Side-chain changes in a nanobody designed against bacterial thioredoxin

The target was bacterial thioredoxin: MSEEQMLILDDENFYNKTRSGLILVDFYADWCGPCKMLAPVLEAAAARLGSKATIAKLDIDASHKIAGSFQVTSVPTMILFKDGKEVNRLVGLRDEEAIVNFVLAAQ

The starting nanobody, numbered sequentially along the chain, was: QVQLVETGGGLVQPGGSLRLSCTASGFLSGILYYTWYRQAPGKQRELVAVIDVDGTFRNYTDSVRGRFTISRDNTKNMVYLQMNSLKPEDTAVYYCNVGGSGSWGQGTQVTVSS

Backbone model:
Amino acid sequence: MSEEQMLILDDENFYNKTRSGLILVDFYADWCGPCKMLAPVLEAAAARLGSKATIAKLDIDASHKIAGSFQVTSVPTMILFKDGKEVNRLVGLRDEEAIVNFVLAAQ
Amino acid sequence: QVQLVETGGGLVQPGGSLRLSCTASGFLSGILYYTWYRQAPGKQRELVAVIDVDGTFRNYTDSVRGRFTISRDNTKNMVYLQMNSLKPEDTAVYYCNVGGSGSWGQGTQVTVSS
């Protein structure tokens, strides 16, 4: 399970990649040890969600404009977008079941 | 503005157990998770365990999985690390931290030696 399986977002591609569908964006930072422990949980959630949703990641230190515009002040923060609009967010750590249920509730 | 005090370290033989305690005080509003880190001489500080504020998410670095247990007592603002089956490579200064705080306590020394 490598970083290649998850979509990487930044200030340049964010809006193009989040414009349609259901996408969960994990806002993280390299200094956030627990964010790294969340990565395999997100990979498992992505596998369960299949084509119903996409899980992506955004480094808040590399993408200040997007992180700032959504007022992400804590990591990890997972923001759910539906057709380009934020519909909900989770701040902090969650297990696979909670993440899957959170995403599916917005279908 | 968070103050962290680690206790419970000591000298123990291989295979032994220790329970570390962390008291968090100060401005605790908005804390999302508690962590234990450790730093051996000449090495970088490494994450050992994490527990979210509600206690429903727990995770560990691979080298301690199955031997260490992180837990929390919300009523006392205490975080614990139960360390079983200790090995010489667990020798380090152990630190707790809250939600990415830039502040660190003095830590507590754990030494595993025969």

All structures and binding outcomes were computed predictions, and none was measured in the laboratory.

Step 1 made the binder changes Ser29→Gly, Leu32→Asn and Val53→Thr. Only Leu32, in CDR1, had made steady contact, with target Val91 and Gly92. Predicted affinity was compromised, and the starting design remained the incumbent. The variant had no reliable placement, so its contacts could not explain the loss.

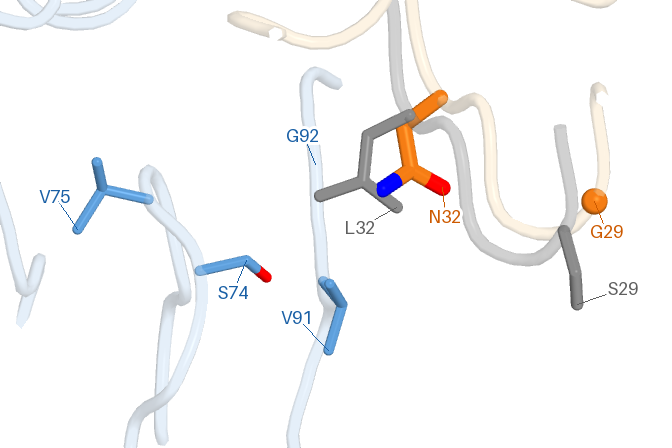
Leu32→Asn and Ser29→Gly with target Ser74, Val75, Val91 and Gly92 (old side chains gray, new ones orange, target residues blue). The close-ups each come from a single predicted structure, whose polar contacts are dashed; only those that persist from model to model count as bonds in the text.

Step 2 combined Tyr33→Phe, Asp52→Ile and Asn59→Arg. Tyr33 had rested on target Pro34 and Leu93, Asp52 had grazed Leu93, and Asn59 had met target Met37. The binder was predicted to underperform the incumbent by a wide margin. No clear binding mode emerged, perhaps because a hydroxyl was lost or a long, charged arginine suited the methionine poorly.

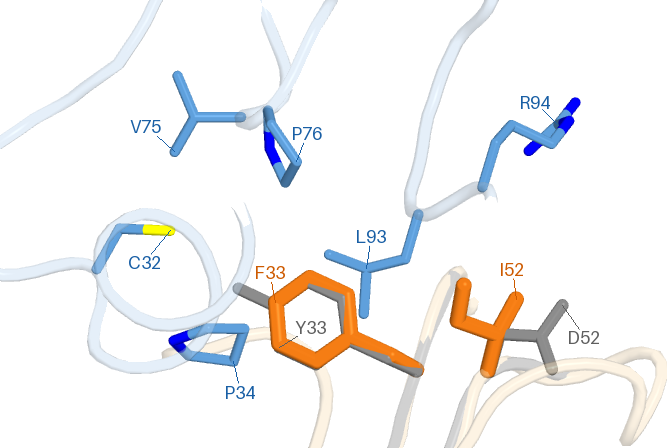
Tyr33→Phe and Asp52→Ile, laid onto the earlier pose, with target Pro34, Val75 and Leu93.

Step 3 altered CDR2 with Val50→Leu, Asp52→Met and Phe57→Tyr. Val50 had contacted target Pro34 and Met37, Asp52 had brushed target Leu93, and Phe57 had lain against target Val41, Leu93, Arg94 and Asp95. The modelled nanobody ended up binding far worse. Its position became uncertain, and the larger side chains may have crowded this mostly nonpolar surface.

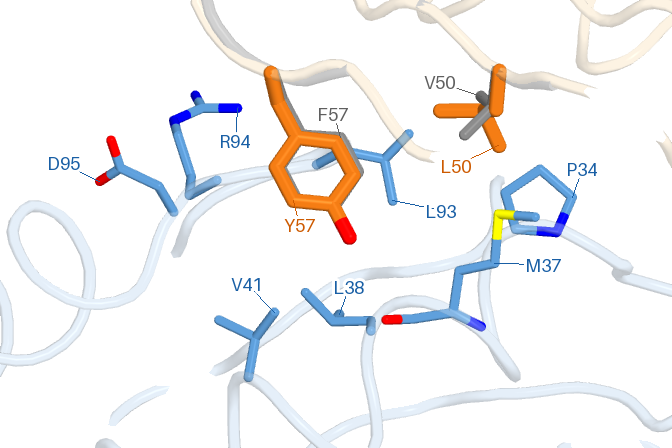
Phe57→Tyr and Val50→Leu, laid onto the earlier pose, with target Pro34, Met37, Val41 and Leu93.

Step 4 introduced Tyr33→Asp, Thr35→Phe and Phe57→Leu. Tyr33 and Thr35 had shared target Pro34, while Tyr33 and Phe57 had both touched target Leu93. This combination greatly worsened computed binding. No dependable complex was obtained, plausibly because both rings beside Leu93 were removed while bulk was added near Pro34.

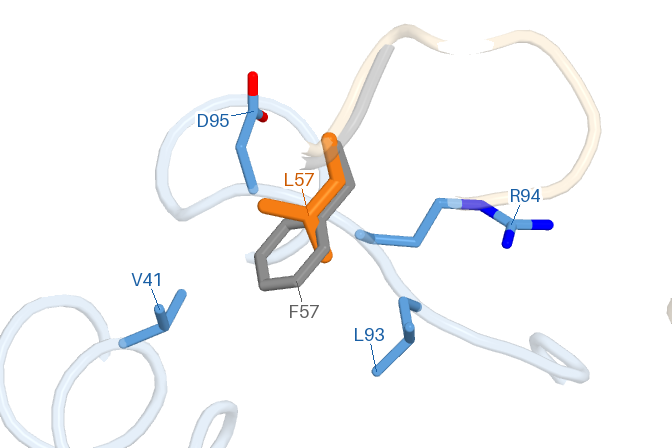
Phe57→Leu, laid onto the earlier pose, with target Val41, Leu93, Arg94 and Asp95.

Step 5 tried Leu32→Gly, Val50→Ala and Phe57→Trp, at positions that had covered target Val91, Met37 and Val41, respectively, along with their neighbours. Predicted engagement with the target faded sharply. The interface was unresolved, but the two truncations could have removed hydrophobic contact, and tryptophan may have been too broad for the phenylalanine site.

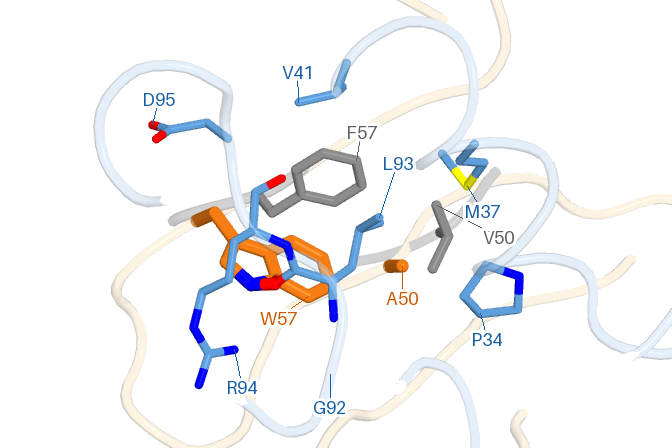
Phe57→Trp and Val50→Ala with target Pro34, Met37, Val41 and Leu93.

Step 6 combined Leu32→Asn, Asp52→Ser and Gly100→Asn. Leu32 had touched target Val91 and Gly92, Asp52 had grazed target Leu93, and Gly100 in CDR3 had lacked a steady partner. In the prediction, the variant seemed to bind more strongly than the incumbent, and all three changes were carried forward.

Asn32 and Ser52 kept their predecessors' contacts. Asn100 reached target Trp31, Ser74 and Val75 and hydrogen-bonded to the Val75 backbone. Binder Tyr33 gained its own hydrogen bond to that backbone and a contact with target Pro76, while binder Phe57 lost target Asp95. Pairing polar side chains with an exposed loop backbone was the likeliest benefit, although no change was isolated. The result also showed that Leu32→Asn, part of the loss in step 1, could be tolerated in different company.

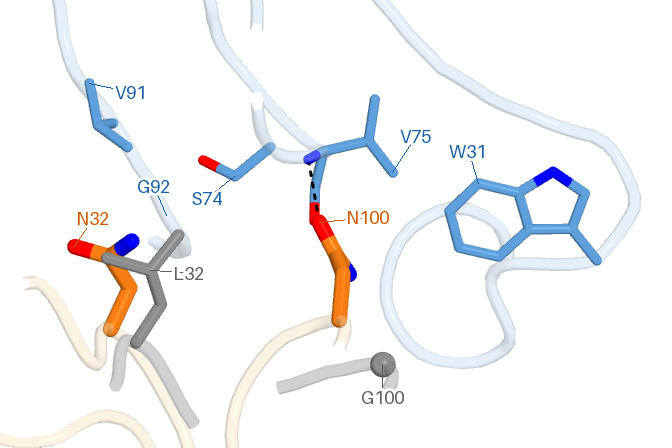
Leu32→Asn and Gly100→Asn with target Trp31, Ser74, Val75, Val91 and Gly92.

Step 7 applied Tyr33→Leu, Asn59→Ala and Asn100→Trp to the new incumbent. Tyr33 and Asn100 had both bonded to the target's Val75 backbone, and Asn59 had touched target Met37. Expected affinity was severely compromised. The variant could not be placed reliably, possibly because leucine has no polar group and tryptophan is much bulkier than an amide.

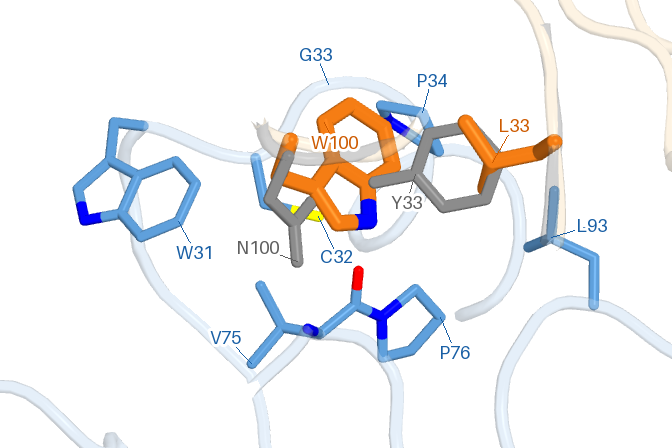
Asn100→Trp and Tyr33→Leu, laid onto the earlier pose, with target Trp31, Pro34, Val75 and Pro76.

Step 8 introduced Tyr33→Thr, Val50→Ile and Phe57→Ile. Tyr33 and Val50 had shared target Pro34, and Phe57 had contacted target Leu38, Val41, Leu93 and Arg94. The binder fell far short of the incumbent in predicted binding. Its orientation was undetermined, and short, branched side chains probably could not replace the reach and flat faces of two aromatic rings.

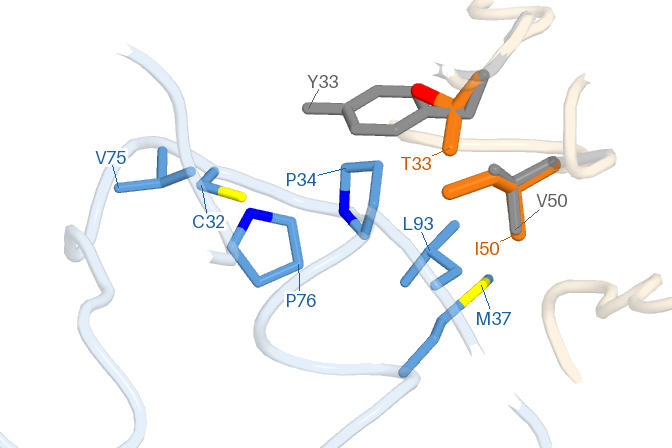
Tyr33→Thr and Val50→Ile, laid onto the earlier pose, with target Pro34, Met37, Val75 and Leu93.

Step 9 made Asn32→Asp, Phe57→Asp and Asn59→Arg, where the old side chains had met target Val91, Leu93 and Met37, respectively. The nanobody ended up with much poorer computed binding. No credible arrangement emerged, which may reflect the cost of burying three charges against largely nonpolar partners.

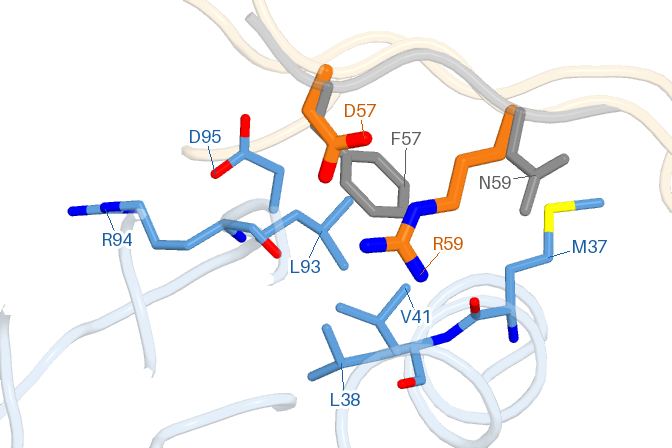
Phe57→Asp and Asn59→Arg, laid onto the earlier pose, with target Met37, Leu38, Val41 and Leu93.

Step 10 tried Tyr33→Glu, Ser52→Phe and Asn100→Ser. Ser52 had only skimmed target Leu93, whereas the other two had held the target's Val75 backbone. Together the changes worsened predicted binding considerably. New contacts were uncertain, but glutamate may have been a poor partner for the target's prolines, and serine too short to reach the backbone.

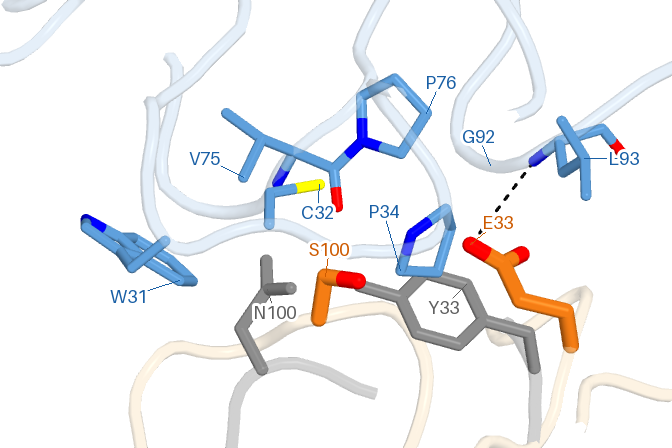
Tyr33→Glu and Asn100→Ser with target Trp31, Pro34, Val75 and Pro76.

Step 11 joined Tyr33→Glu with Asn59→Leu and Asn100→Thr. Tyr33 had lain against target Pro34, Pro76 and Leu93, Asn59 against target Met37, and Asn100 against target Trp31, Ser74 and Val75. Modelled engagement dropped steeply. There was again no settled complex, and disruption of both backbone hydrogen bonds was a plausible cause shared with step 10.

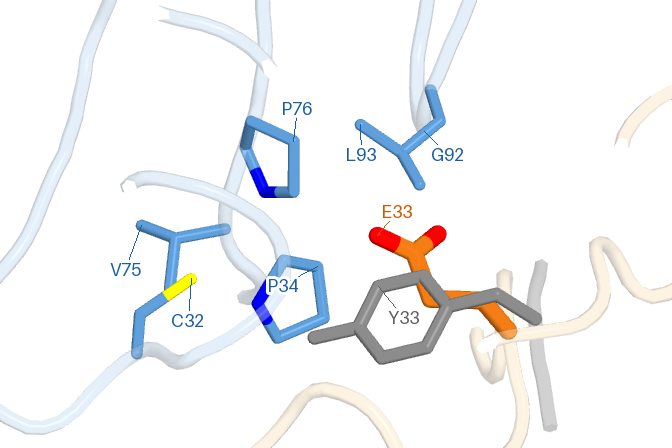
Tyr33→Glu with target Pro34, Val75, Pro76 and Leu93.

Step 12 combined Val50→Ile, Ser52→Thr and Phe57→Tyr. Val50 had touched target Pro34 and Met37, Ser52 had brushed target Leu93, and Phe57 had occupied the patch around target Leu38 and Val41. The variant appeared, by computation, to bind far less strongly than the incumbent. It had no well-defined placement even though each change added just one heavy atom, suggesting little spare room around CDR2.

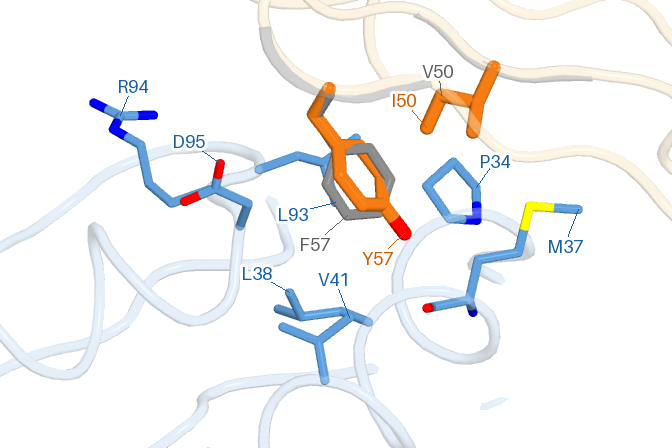
Phe57→Tyr and Val50→Ile, laid onto the earlier pose, with target Met37, Leu38, Val41 and Leu93.

Step 13 introduced Tyr33→Phe, Ser52→Gly and Asn59→Asp. The old residues had, in order, bonded to target Val75, grazed Leu93 and contacted Met37. Predicted affinity was heavily compromised. The binding geometry was unclear, but phenylalanine lacks the hydroxyl that presumably reached Val75, and a looser loop or a charge beside Met37 may also have mattered.

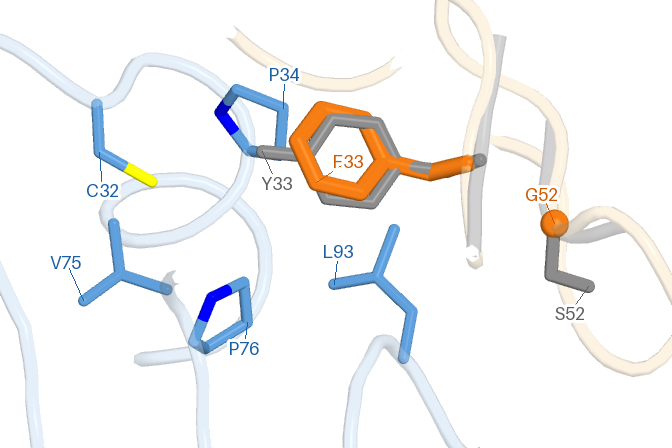
Tyr33→Phe and Ser52→Gly, laid onto the earlier pose, with target Pro34, Val75, Pro76 and Leu93.

Step 14 made Thr35→Leu, Val50→Phe and Phe57→Asn. Thr35 had lightly touched target Pro34, Val50 had covered Pro34 and Met37, and Phe57 had reached Leu38 and Val41 further along the target's helix. The binder was expected to underperform the incumbent substantially. No trustworthy interface resulted, perhaps because the changes crowded the proline while stripping nonpolar cover from Val41.

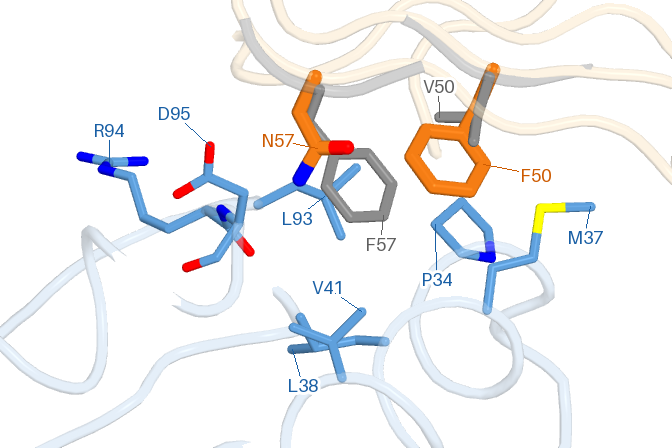
Phe57→Asn and Val50→Phe, laid onto the earlier pose, with target Pro34, Met37, Leu38 and Val41.

Step 15 tried Tyr33→Asp, Thr56→Pro and Asn59→Ala. Tyr33 had engaged target Pro34, Val75, Pro76 and Leu93, Thr56 had skimmed target Asp95, and Asn59 had met target Met37. The modelled nanobody ended up binding worse, and the incumbent stayed.

Asp33 retained only the Pro34 contact and made no hydrogen bond to Val75, whereas Pro56 and Ala59 kept their predecessors' partners. Elsewhere in the binder, Asn100 no longer packed against target Ser74 and Val75, Leu47 lost Pro34, and Phe57 regained Asp95. This pattern pointed to the missing tyrosine, which may also have steadied neighbouring contacts, though the other changes could have contributed.

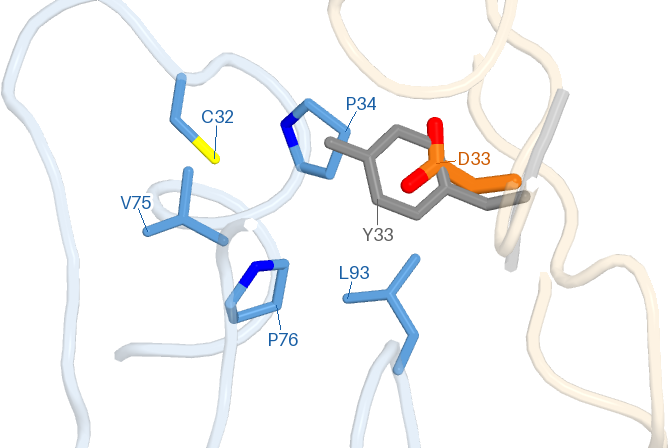
Tyr33→Asp with target Pro34, Val75, Pro76 and Leu93.

Step 16 combined Ile31→Val, Thr56→Ser and Gly102→Glu. Thr56 had grazed target Asp95, and the other two had made no consistent contact. The set improved predicted binding, and all three changes passed into the incumbent. Ser56 still only brushed Asp95, Val31 and Glu102 found no steady partner, and binder Phe57 regained its contact with Asp95. The changed residues' own contacts did not explain the gain, which may have come from a small adjustment of the loops.

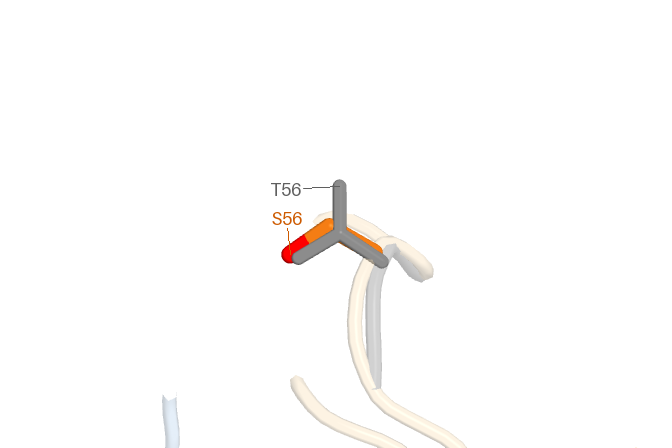
Thr56→Ser, with no target residue close enough to be drawn.

Step 17 introduced Asn32→Phe, Val50→Met and Phe57→His. Asn32 had touched target Val91 and Gly92, Val50 target Pro34, Met37 and Leu93, and Phe57 target Val41 and Leu93 through Asp95. Engagement was predicted to weaken greatly. The complex was poorly defined, and either the added bulk or histidine's smaller, more polar ring could have been responsible.

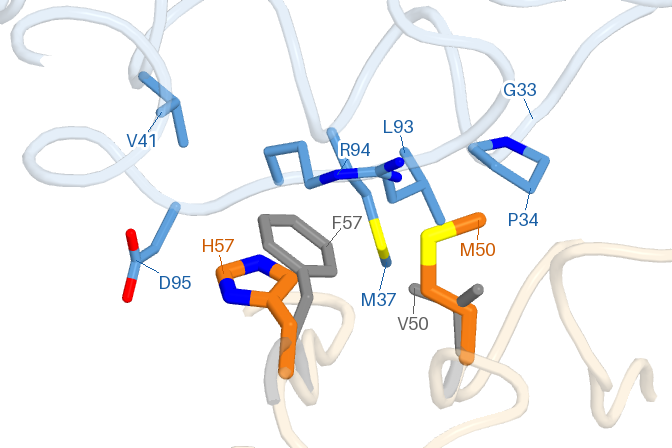
Phe57→His and Val50→Met, laid onto the earlier pose, with target Pro34, Met37, Val41 and Leu93.

Step 18 made Ser52→Trp, Ser56→Lys and Phe57→Leu. The serines had skimmed target Leu93 and Asp95, respectively, and Phe57 had rested against both. In the model, the variant seemed to bind much less strongly than the incumbent. Its placement was too uncertain to show any pairing of lysine with Asp95. Tryptophan may have crowded the site, while leucine probably covered less of it than the ring had.

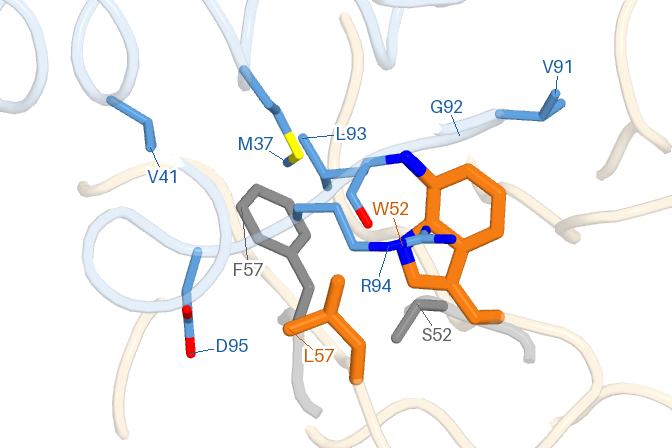
Phe57→Leu and Ser52→Trp with target Val41, Leu93, Arg94 and Asp95.

Step 19 tried Asn32→Ile, Asn59→Ile and Asn100→Ile. These asparagines had contacted the target at Val91 and Gly92, at Met37, and at Trp31, Ser74 and Val75, respectively. Computed affinity was severely compromised. No reliable binding mode remained, possibly because isoleucine, though similar in size, cannot make an amide's hydrogen bonds.

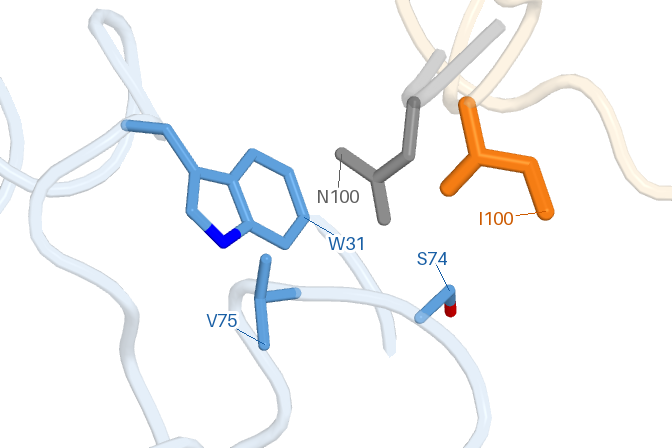
Asn100→Ile, laid onto the earlier pose, with target Trp31, Ser74 and Val75.

The best design was the incumbent from step 16, carrying Ile31→Val, Leu32→Asn, Asp52→Ser, Thr56→Ser, Gly100→Asn and Gly102→Glu. It was predicted to bind far better than the start, with moderate confidence in its interface.

Its sequence was: QVQLVETGGGLVQPGGSLRLSCTASGFLSGVNYYTWYRQAPGKQRELVAVISVDGSFRNYTDSVRGRFTISRDNTKNMVYLQMNSLKPEDTAVYYCNVGNSESWGQGTQVTVSS

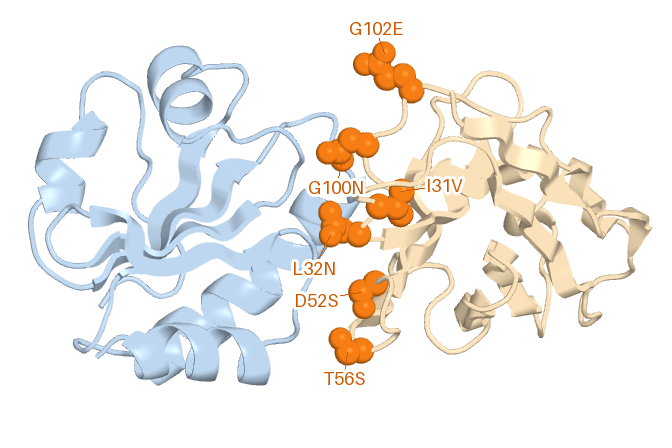
The whole final complex, with the target pale blue, the binder pale orange and side chains that differ from the start as orange spheres.

Overall, the predictions favored a binder that covered the target's nonpolar Pro34, Met37, Val41 and Leu93 while hydrogen-bonding to its Val75 backbone. On the binder, this meant a tyrosine at 33 for both packing and hydrogen bonding, a phenyl ring at 57, a compact valine at 50 and a small amide at 100. Asn32, Thr35, Asn59 and the unaltered framework residue Leu47 completed the interface, and small serines were accommodated at its edge, at 52 and 56.

The predictions disfavored every combination that replaced Tyr33, Phe57 or Asn100, even conservatively, as well as those that placed charges on the nonpolar patch or added bulk at binder positions 35, 50 and 52. These preferences were inferred from groups of changes. Val50, for example, was never altered without Phe57, so its separate importance remained uncertain.